The target is an ArsR family transcriptional regulator from Comamonadaceae.

Target sequence: MTSPRETAAAACIDALDSAFFKALSEPARVAILRVLVLQGRADVGSIAEQVPQDRSVVARHLQVLERARILRSETEGRHTFYAIDGDGVLEQMKALTTLLQTLQPLCCPR

Starting binder sequence: MKEEEEMLIKFLEGFVKFVEKFRPALRSGDITDQQLIRKFLDFLADFIEFFEAFERERRRRRRRRKKKK

Predicted starting complex, target first:
């Protein structure tokens, strides 16, 4: 039987290993997010012009970020445009906050 | 504005730093680092508050641009 502290810590580890946080752990993906924050929305070609990675690498990173619900996409003709999924990001940051709030008193039960 | 976008980027970069420090501490079983947990919670509270305001302002600016057409 696991203790409440061990259970809460495992939940935090699972959350930090989720697609959302793993997607943010790669510096190349953070650089792509910077472009999207500054421009609002952009397609693969426009992003690739502004980062060191080539188009195919950028496309792969965008798919990872979309799957993680950090980005959303919309197809217009032959182009796919990406933008920050604000609700998705907020939901996941708030979920982590709740897990950390649960863990905090169990680390120091004073 | 551009200042708000740069602030969001700074929050994102800070968030990544906290995750990179916090993940190994949890995995090693060193969960007695209360200062790291409290600092992360304080950071998240500031980040969430800022991001909510940022998203509200972005949506408001988009509605105003559509009306001016």
């Amino acid at each position: 039987m696991t203790s409440p502290r061990e259970t809460a810590a495992a939940a935090c580890i699972d959350a930090l290993d989720s697609a959302f946080f793993k997607a943010l752990s790669e510096p190349a993906r953070v650089a792509i997010l910077r472009v999207l924050v500054l421009q609002g929305r952009a397609d693969v070609g426009s992003i690739a012009e502004q980062v060191p990675q080539d188009r195919s690498v950028v496309a792969r990173h965008l798919q990872v970020l979309e799957r993680a619900r950090i980005l959303r996409s919309e197809t217009e003709g032959r182009h796919t445009f990406y933008a920050i999924d604000g609700d998705g990001v907020l939901e996941q940051m708030k979920a982590l906050t709740t897990l950390l709030q649960t863990l905090q008193p169990l680390c120091c039960p004073r | 504005m551009k200042e708000e976008e740069e602030m969001l980027i700074k929050f994102l970069e800070g968030f990544v730093k906290f995750v990179e420090k916090f993940r190994p501490a949890l995995r090693s079983g060193d969960i007695t680092d209360q200062q790291l947990i409290r600092k992360f919670l304080d950071f998240l509270a500031d980040f969430i508050e800022f991001f909510e305001a940022f998203e509200r302002e972005r949506r408001r600016r988009r509605r105003r641009r559509k009306k001016k057409k």

All the structures and binding outcomes here are computed predictions, not measurements.

A candidate swaps D to W at position 33, in the loop between the binder's helices, where D33 has no steady contact with the target. Is binding predicted to survive intact? No, it weakens sharply. The model finds no reliable placement for this binder, so the contacts cannot explain the loss. Perhaps the loop needs a small polar residue to set up the second helix. The starting design stays.

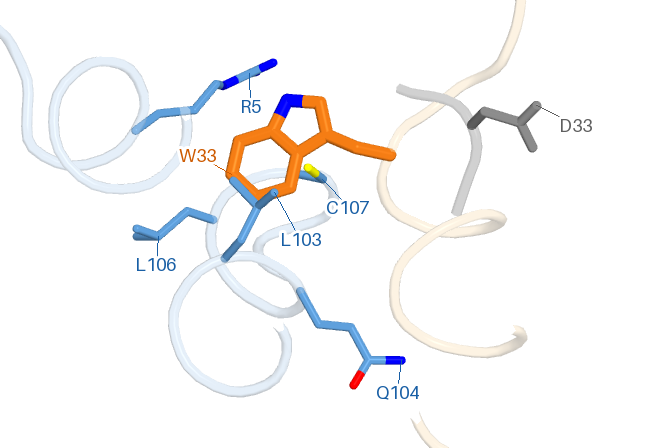
D to W at position 33, laid onto the earlier pose near target L103, Q104 and C107, with the old side chain gray, the new one orange and target residues blue. In every panel, a dashed line is a polar contact in that particular model; a bond that most other predictions lack is treated as absent in the text.

Two swaps come together in the first helix: I to F at position 9 and V to R at position 19. I9 rests on the target's R34, V37 and L38, and V19 on its L16 and F21. Is this a predicted gain or loss for binding? Seemingly a gain. F9 lies against target L33, R34 and V37. R19 still touches L16 and F21, and adds a hydrogen bond to the L16 backbone and a salt bridge with target D17. Arginine plausibly suits this spot because its stem can cover hydrophobic groups while its tip reaches an acid, though this candidate cannot separate the swaps. Both enter the best design so far.

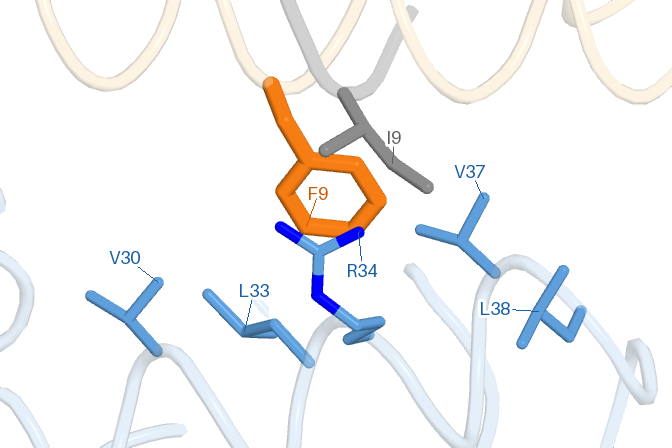
I to F at position 9, with target L33, R34, V37 and L38.

One turn along, R23 lies against target D17 and forms a salt bridge with it. Does R to Y at position 23 improve predicted binding? No, it makes it worse. Y23 touches target L16 and hydrogen-bonds to D17, but the charge pair is gone, and the binder's R19 loses contact with target F21. A neutral hydroxyl is probably a poor substitute for a positive charge here. R23 stays.

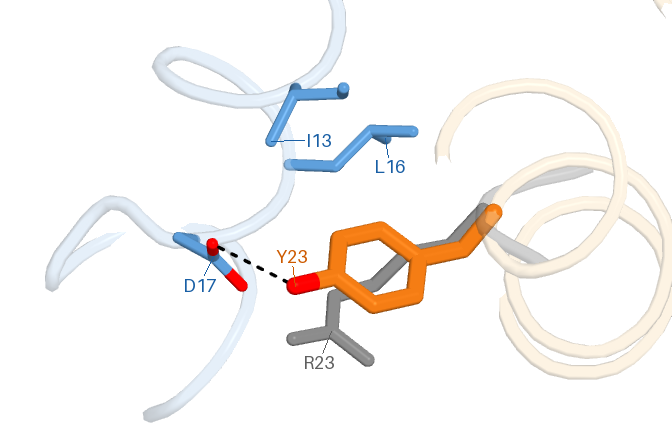
R to Y at position 23, with target I13, L16 and D17.

In the second helix, F51 covers the target's G86, V89 and L90, while R62 makes no lasting contact. After F to L at position 51 and R to E at position 62, is the binder expected to attach better? No, less well. L51 reaches only L90, the binder's F47 loses target V89, and E62 has no steady partner either. The smaller side chain at 51 is the likelier cause, although the charge reversal could contribute. Neither swap is kept.

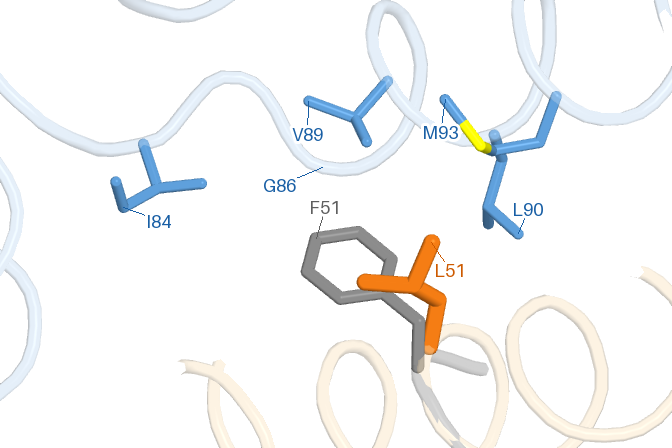
F to L at position 51, with target I84, G86, V89, L90 and M93.

The binder's R19 touches target L16 and F21, bonds to the L16 backbone and pairs with D17. Does modelled binding survive R to Y at position 19 intact? No, it weakens greatly. Y19 keeps the backbone bond and the hydrophobic contacts, and even reaches target S25, but it cannot form the salt bridge. Contacts also drop away at the binder's F9, F40 and F47. The charge appears important, and the rigid ring may disturb the wider fit. R19 remains.

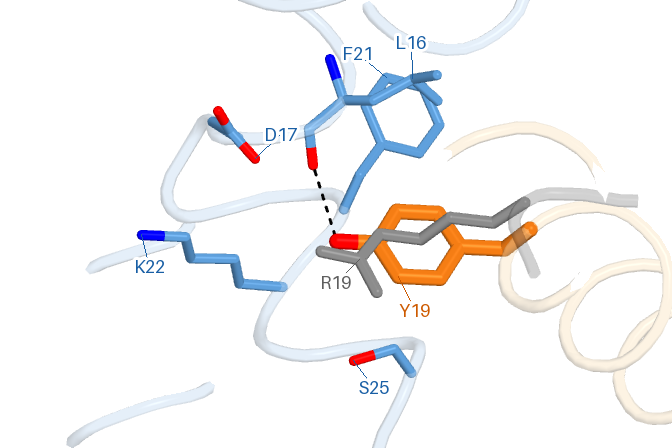
R to Y at position 19, with target L16, D17, F21 and S25.

This candidate combines F to D at position 9 with E to Q at position 52. F9 sits on target L33, R34 and V37, while E52 touches target L90 and forms a salt bridge with K94. Would you expect a gain or a loss for binding? The prediction is a loss. D9 retains only R34, without forming a salt bridge, and Q52 keeps L90 but gives up the pairing with K94. Either the uncovered hydrophobic patch or the missing charge could be responsible. Both swaps are dropped.

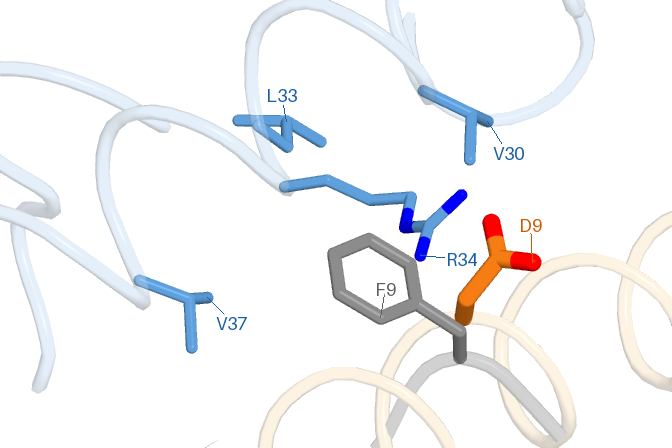
F to D at position 9, with target V30, L33, R34 and V37.

Midway along the second helix, F47 presses against the target's V89 and M93. Does F to W at position 47 improve computed binding? No, it makes it much worse. W47 only grazes M93 and leaves V89, and the binder's F15 also loses M93. The larger ring probably does not fit the space and displaces its neighbour. F47 stays.

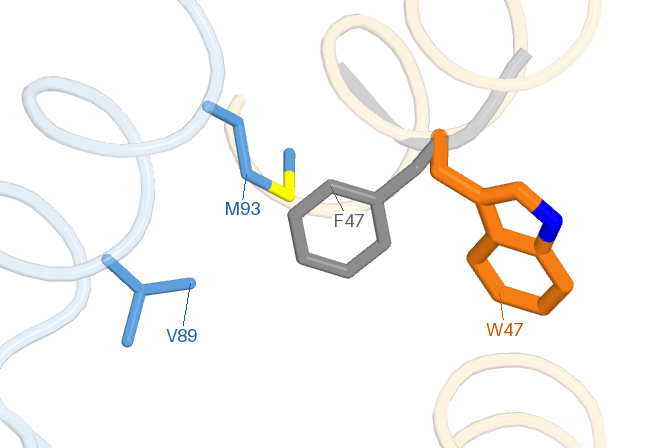
F to W at position 47, with target V89 and M93.

Near the binder's N-terminus, E5 leans on target V37 and L38. After E to D at position 5, is the binder predicted to attach better? No, about as before. D5 touches the same residues, and the binder's M1 picks up L38. This edge of the interface seems indifferent to the length of the acid. The best design so far keeps E5.

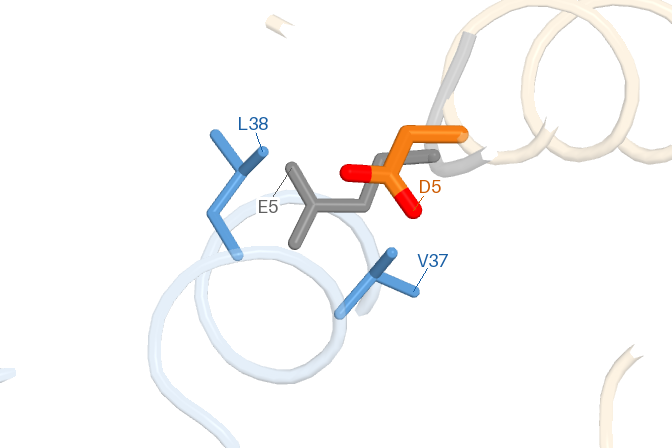
E to D at position 5, with target V37 and L38.

The binder's F9 lies on a target helix, against L33, R34 and V37. Does predicted binding survive F to I at position 9, a return to the starting residue? Yes, and it improves. I9 meets the same residues, while the binder's V16 gains target L24 and its F51 gains target I84. A compact hydrophobic side chain may let both helices settle more snugly. This also suggests that R19 drove the earlier gain, despite F9. The candidate becomes the best design so far, with I9 and R19.

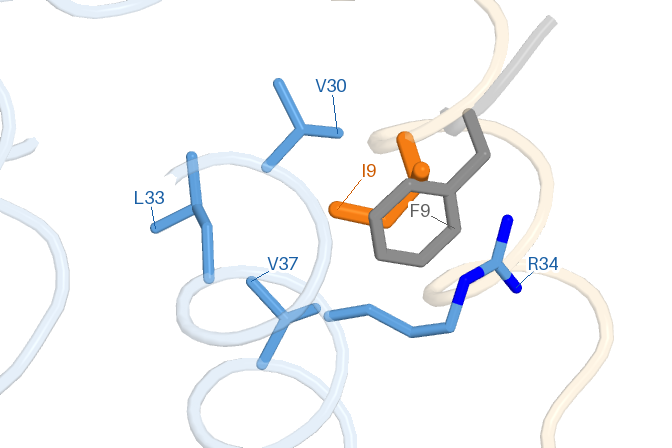
F to I at position 9, with target V30, L33, R34 and V37.

In the second helix, L41 touches the target's T97, L100 and Q101, and F51 spans its I84, G86, V89 and L90. Is L to K at position 41, together with F to L at position 51, a gain or a loss for computed binding? Seemingly a heavy loss. No dependable bound arrangement emerges, so there are no new contacts to read. Altering two hydrophobic anchors on one helix may be too much, but their shares cannot be told apart here. Neither swap carries forward.

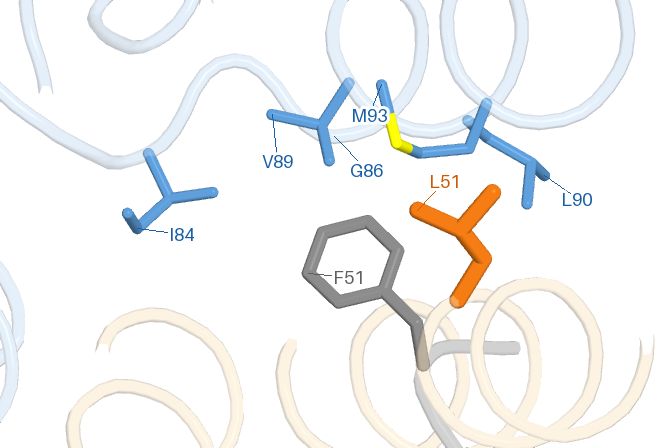
F to L at position 51, laid onto the earlier pose beside target I84, G86, V89 and L90.

Early in the second helix, I37 nestles against target L103, Q104 and C107. Does I to F at position 37 improve modelled binding? No, it makes it worse. F37 keeps those partners and adds L100. Elsewhere, the binder's F15 gains target L24 while its L12 loses it. The contacts do not clearly explain the decline, though the extra bulk may shift the helices. I37 is retained.

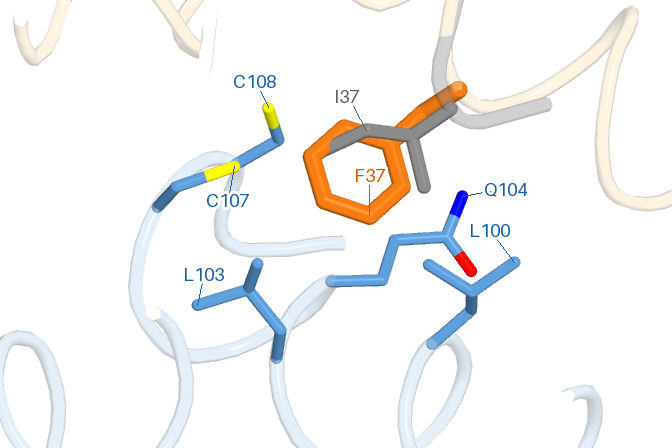
I to F at position 37, with target L100, L103, Q104 and C107.

Next door, the binder's R38 only brushes target Q104. After R to N at position 38, is the binder expected to attach better? No, much as before. N38 hydrogen-bonds to Q104, and the binder's L41 now touches that residue too. A bond at the rim may do little more than replace one with water. The swap is not adopted.

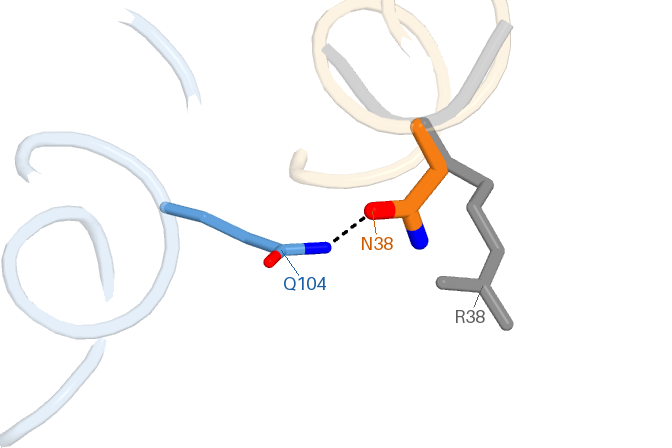
R to N at position 38, with target Q104.

Further down the same helix, E55 rests on target G86. Does predicted binding survive E to N at position 55? Yes, essentially intact. N55 keeps the contact and adds a hydrogen bond to the G86 backbone. The negative charge seems dispensable here, and the new bond brings no evident benefit. E55 stays.

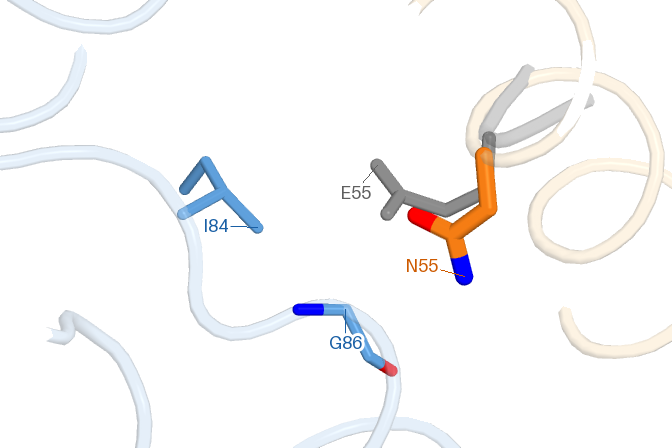
E to N at position 55, with target I84 and G86.

Back in the first helix, a candidate pairs R to S at position 19 with L to F at position 26. R19 engages target L16, D17 and F21, and L26 fits against target A9, C12 and I13. Is the modelled result a gain or a loss for binding? Seemingly a large loss. S19 touches only F21, giving up the salt bridge and backbone bond, while F26 moves off A9 and C12 to lie on I13 and L16. Losing arginine fits the earlier result with tyrosine, but the bulkier F26 may share the blame. Both swaps are discarded.

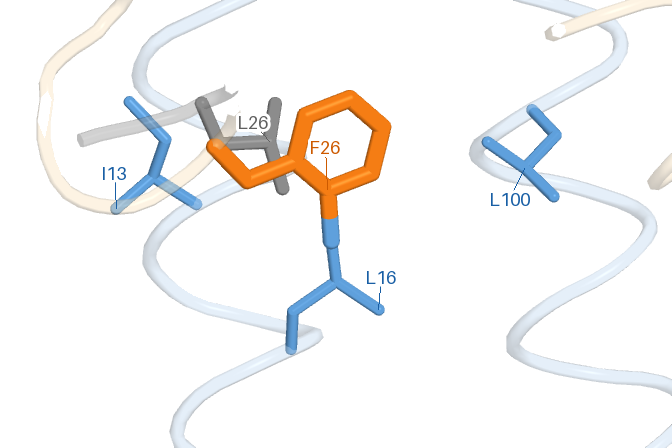
L to F at position 26, with the old binder laid onto the new pose near target I13, L16 and L100.

The binder's R27 touches target I13, and its L41 touches target T97, L100 and Q101. Does R to K at position 27, with L to K at position 41, improve predicted binding? No, it is roughly neutral. K27 stays on I13. K41 loses T97 but keeps L100 and Q101 and hydrogen-bonds to Q104, so its stem probably stands in for leucine. Lysine at 41 alone therefore seems unlikely to explain the earlier heavy loss with L51. The best design so far is unchanged.

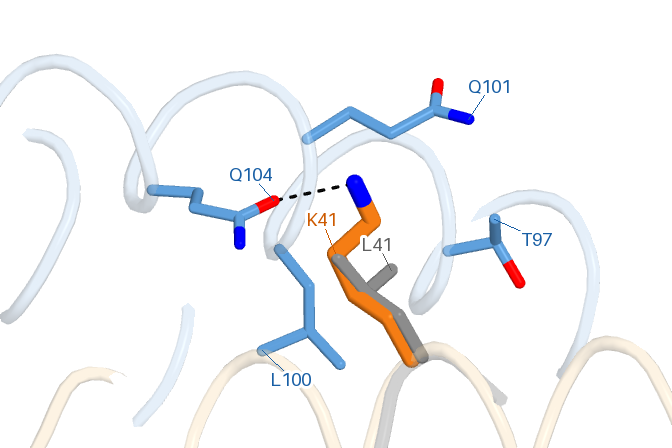
L to K at position 41, with target T97, L100, Q101 and Q104.

I37 meets target L103, Q104 and C107, while F51 covers target I84, G86, V89 and L90. After I to F at position 37 and F to L at position 51, is the binder computed to attach better? No, far less well. F37 additionally reaches L100 and C108, but L51 loses I84 and G86, and the binder's F22 and F40 both leave target L16. The drop exceeds that with F37 alone, suggesting that leucine underfills the site at 51. Neither swap is kept.

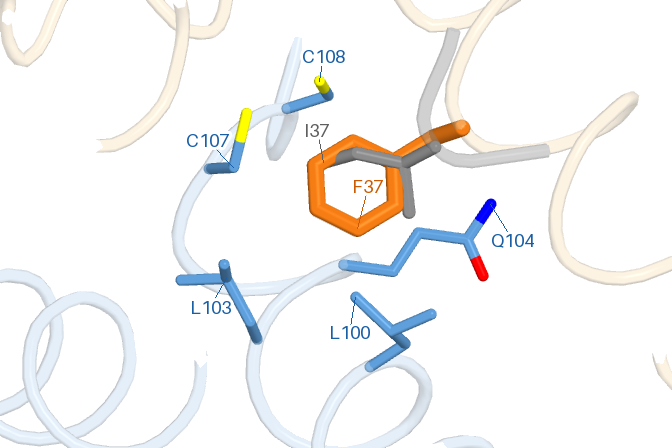
I to F at position 37, with target L100, L103, Q104, C107 and C108.

The best design overall differs from the start only by V to R at position 19. It has a confidently modelled interface and is predicted to bind far better than the starting design.

Final binder sequence: MKEEEEMLIKFLEGFVKFREKFRPALRSGDITDQQLIRKFLDFLADFIEFFEAFERERRRRRRRRKKKK

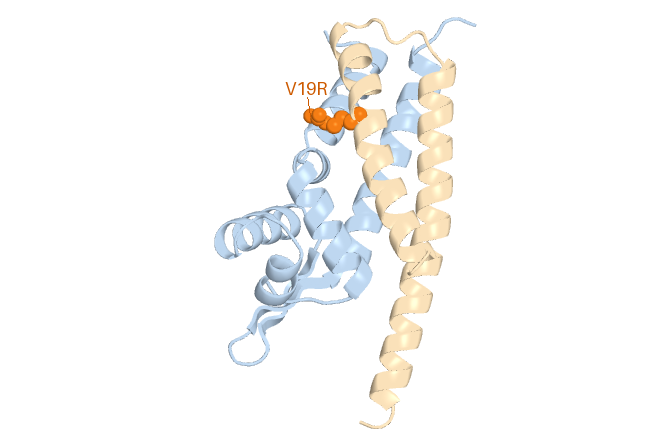
The final complex, with the target pale blue, the binder pale orange and the changed side chain, R19, as orange spheres.

For this target, the predictions favor a broad hydrophobic face with well-placed positive charge. The clearest preference is arginine at binder position 19, covering target L16 and F21 and joining the binder's R23 in pairing with D17. Tyrosine fares worse at both positions.

The hydrophobic anchors appear to need the right size. Isoleucine is favored over phenylalanine at binder position 9, against target L33 and V37, and at 37, against L103 and C107. Phenylalanine is favored at 47 and 51, over the target's surface from I84 to M93. The binder's F15, F22, F40, L44 and I48 fill out the modelled face, though no candidate varies them. Positions 5, 38 and 55 tolerate the polar swaps tried, and 27 and 41 accept lysine together, all without predicted gain.

The predictions argue against tryptophan at 33 or 47 and leucine at 51. They also disfavor, as pairs, aspartate at 9 with glutamine at 52, and serine at 19 with phenylalanine at 26.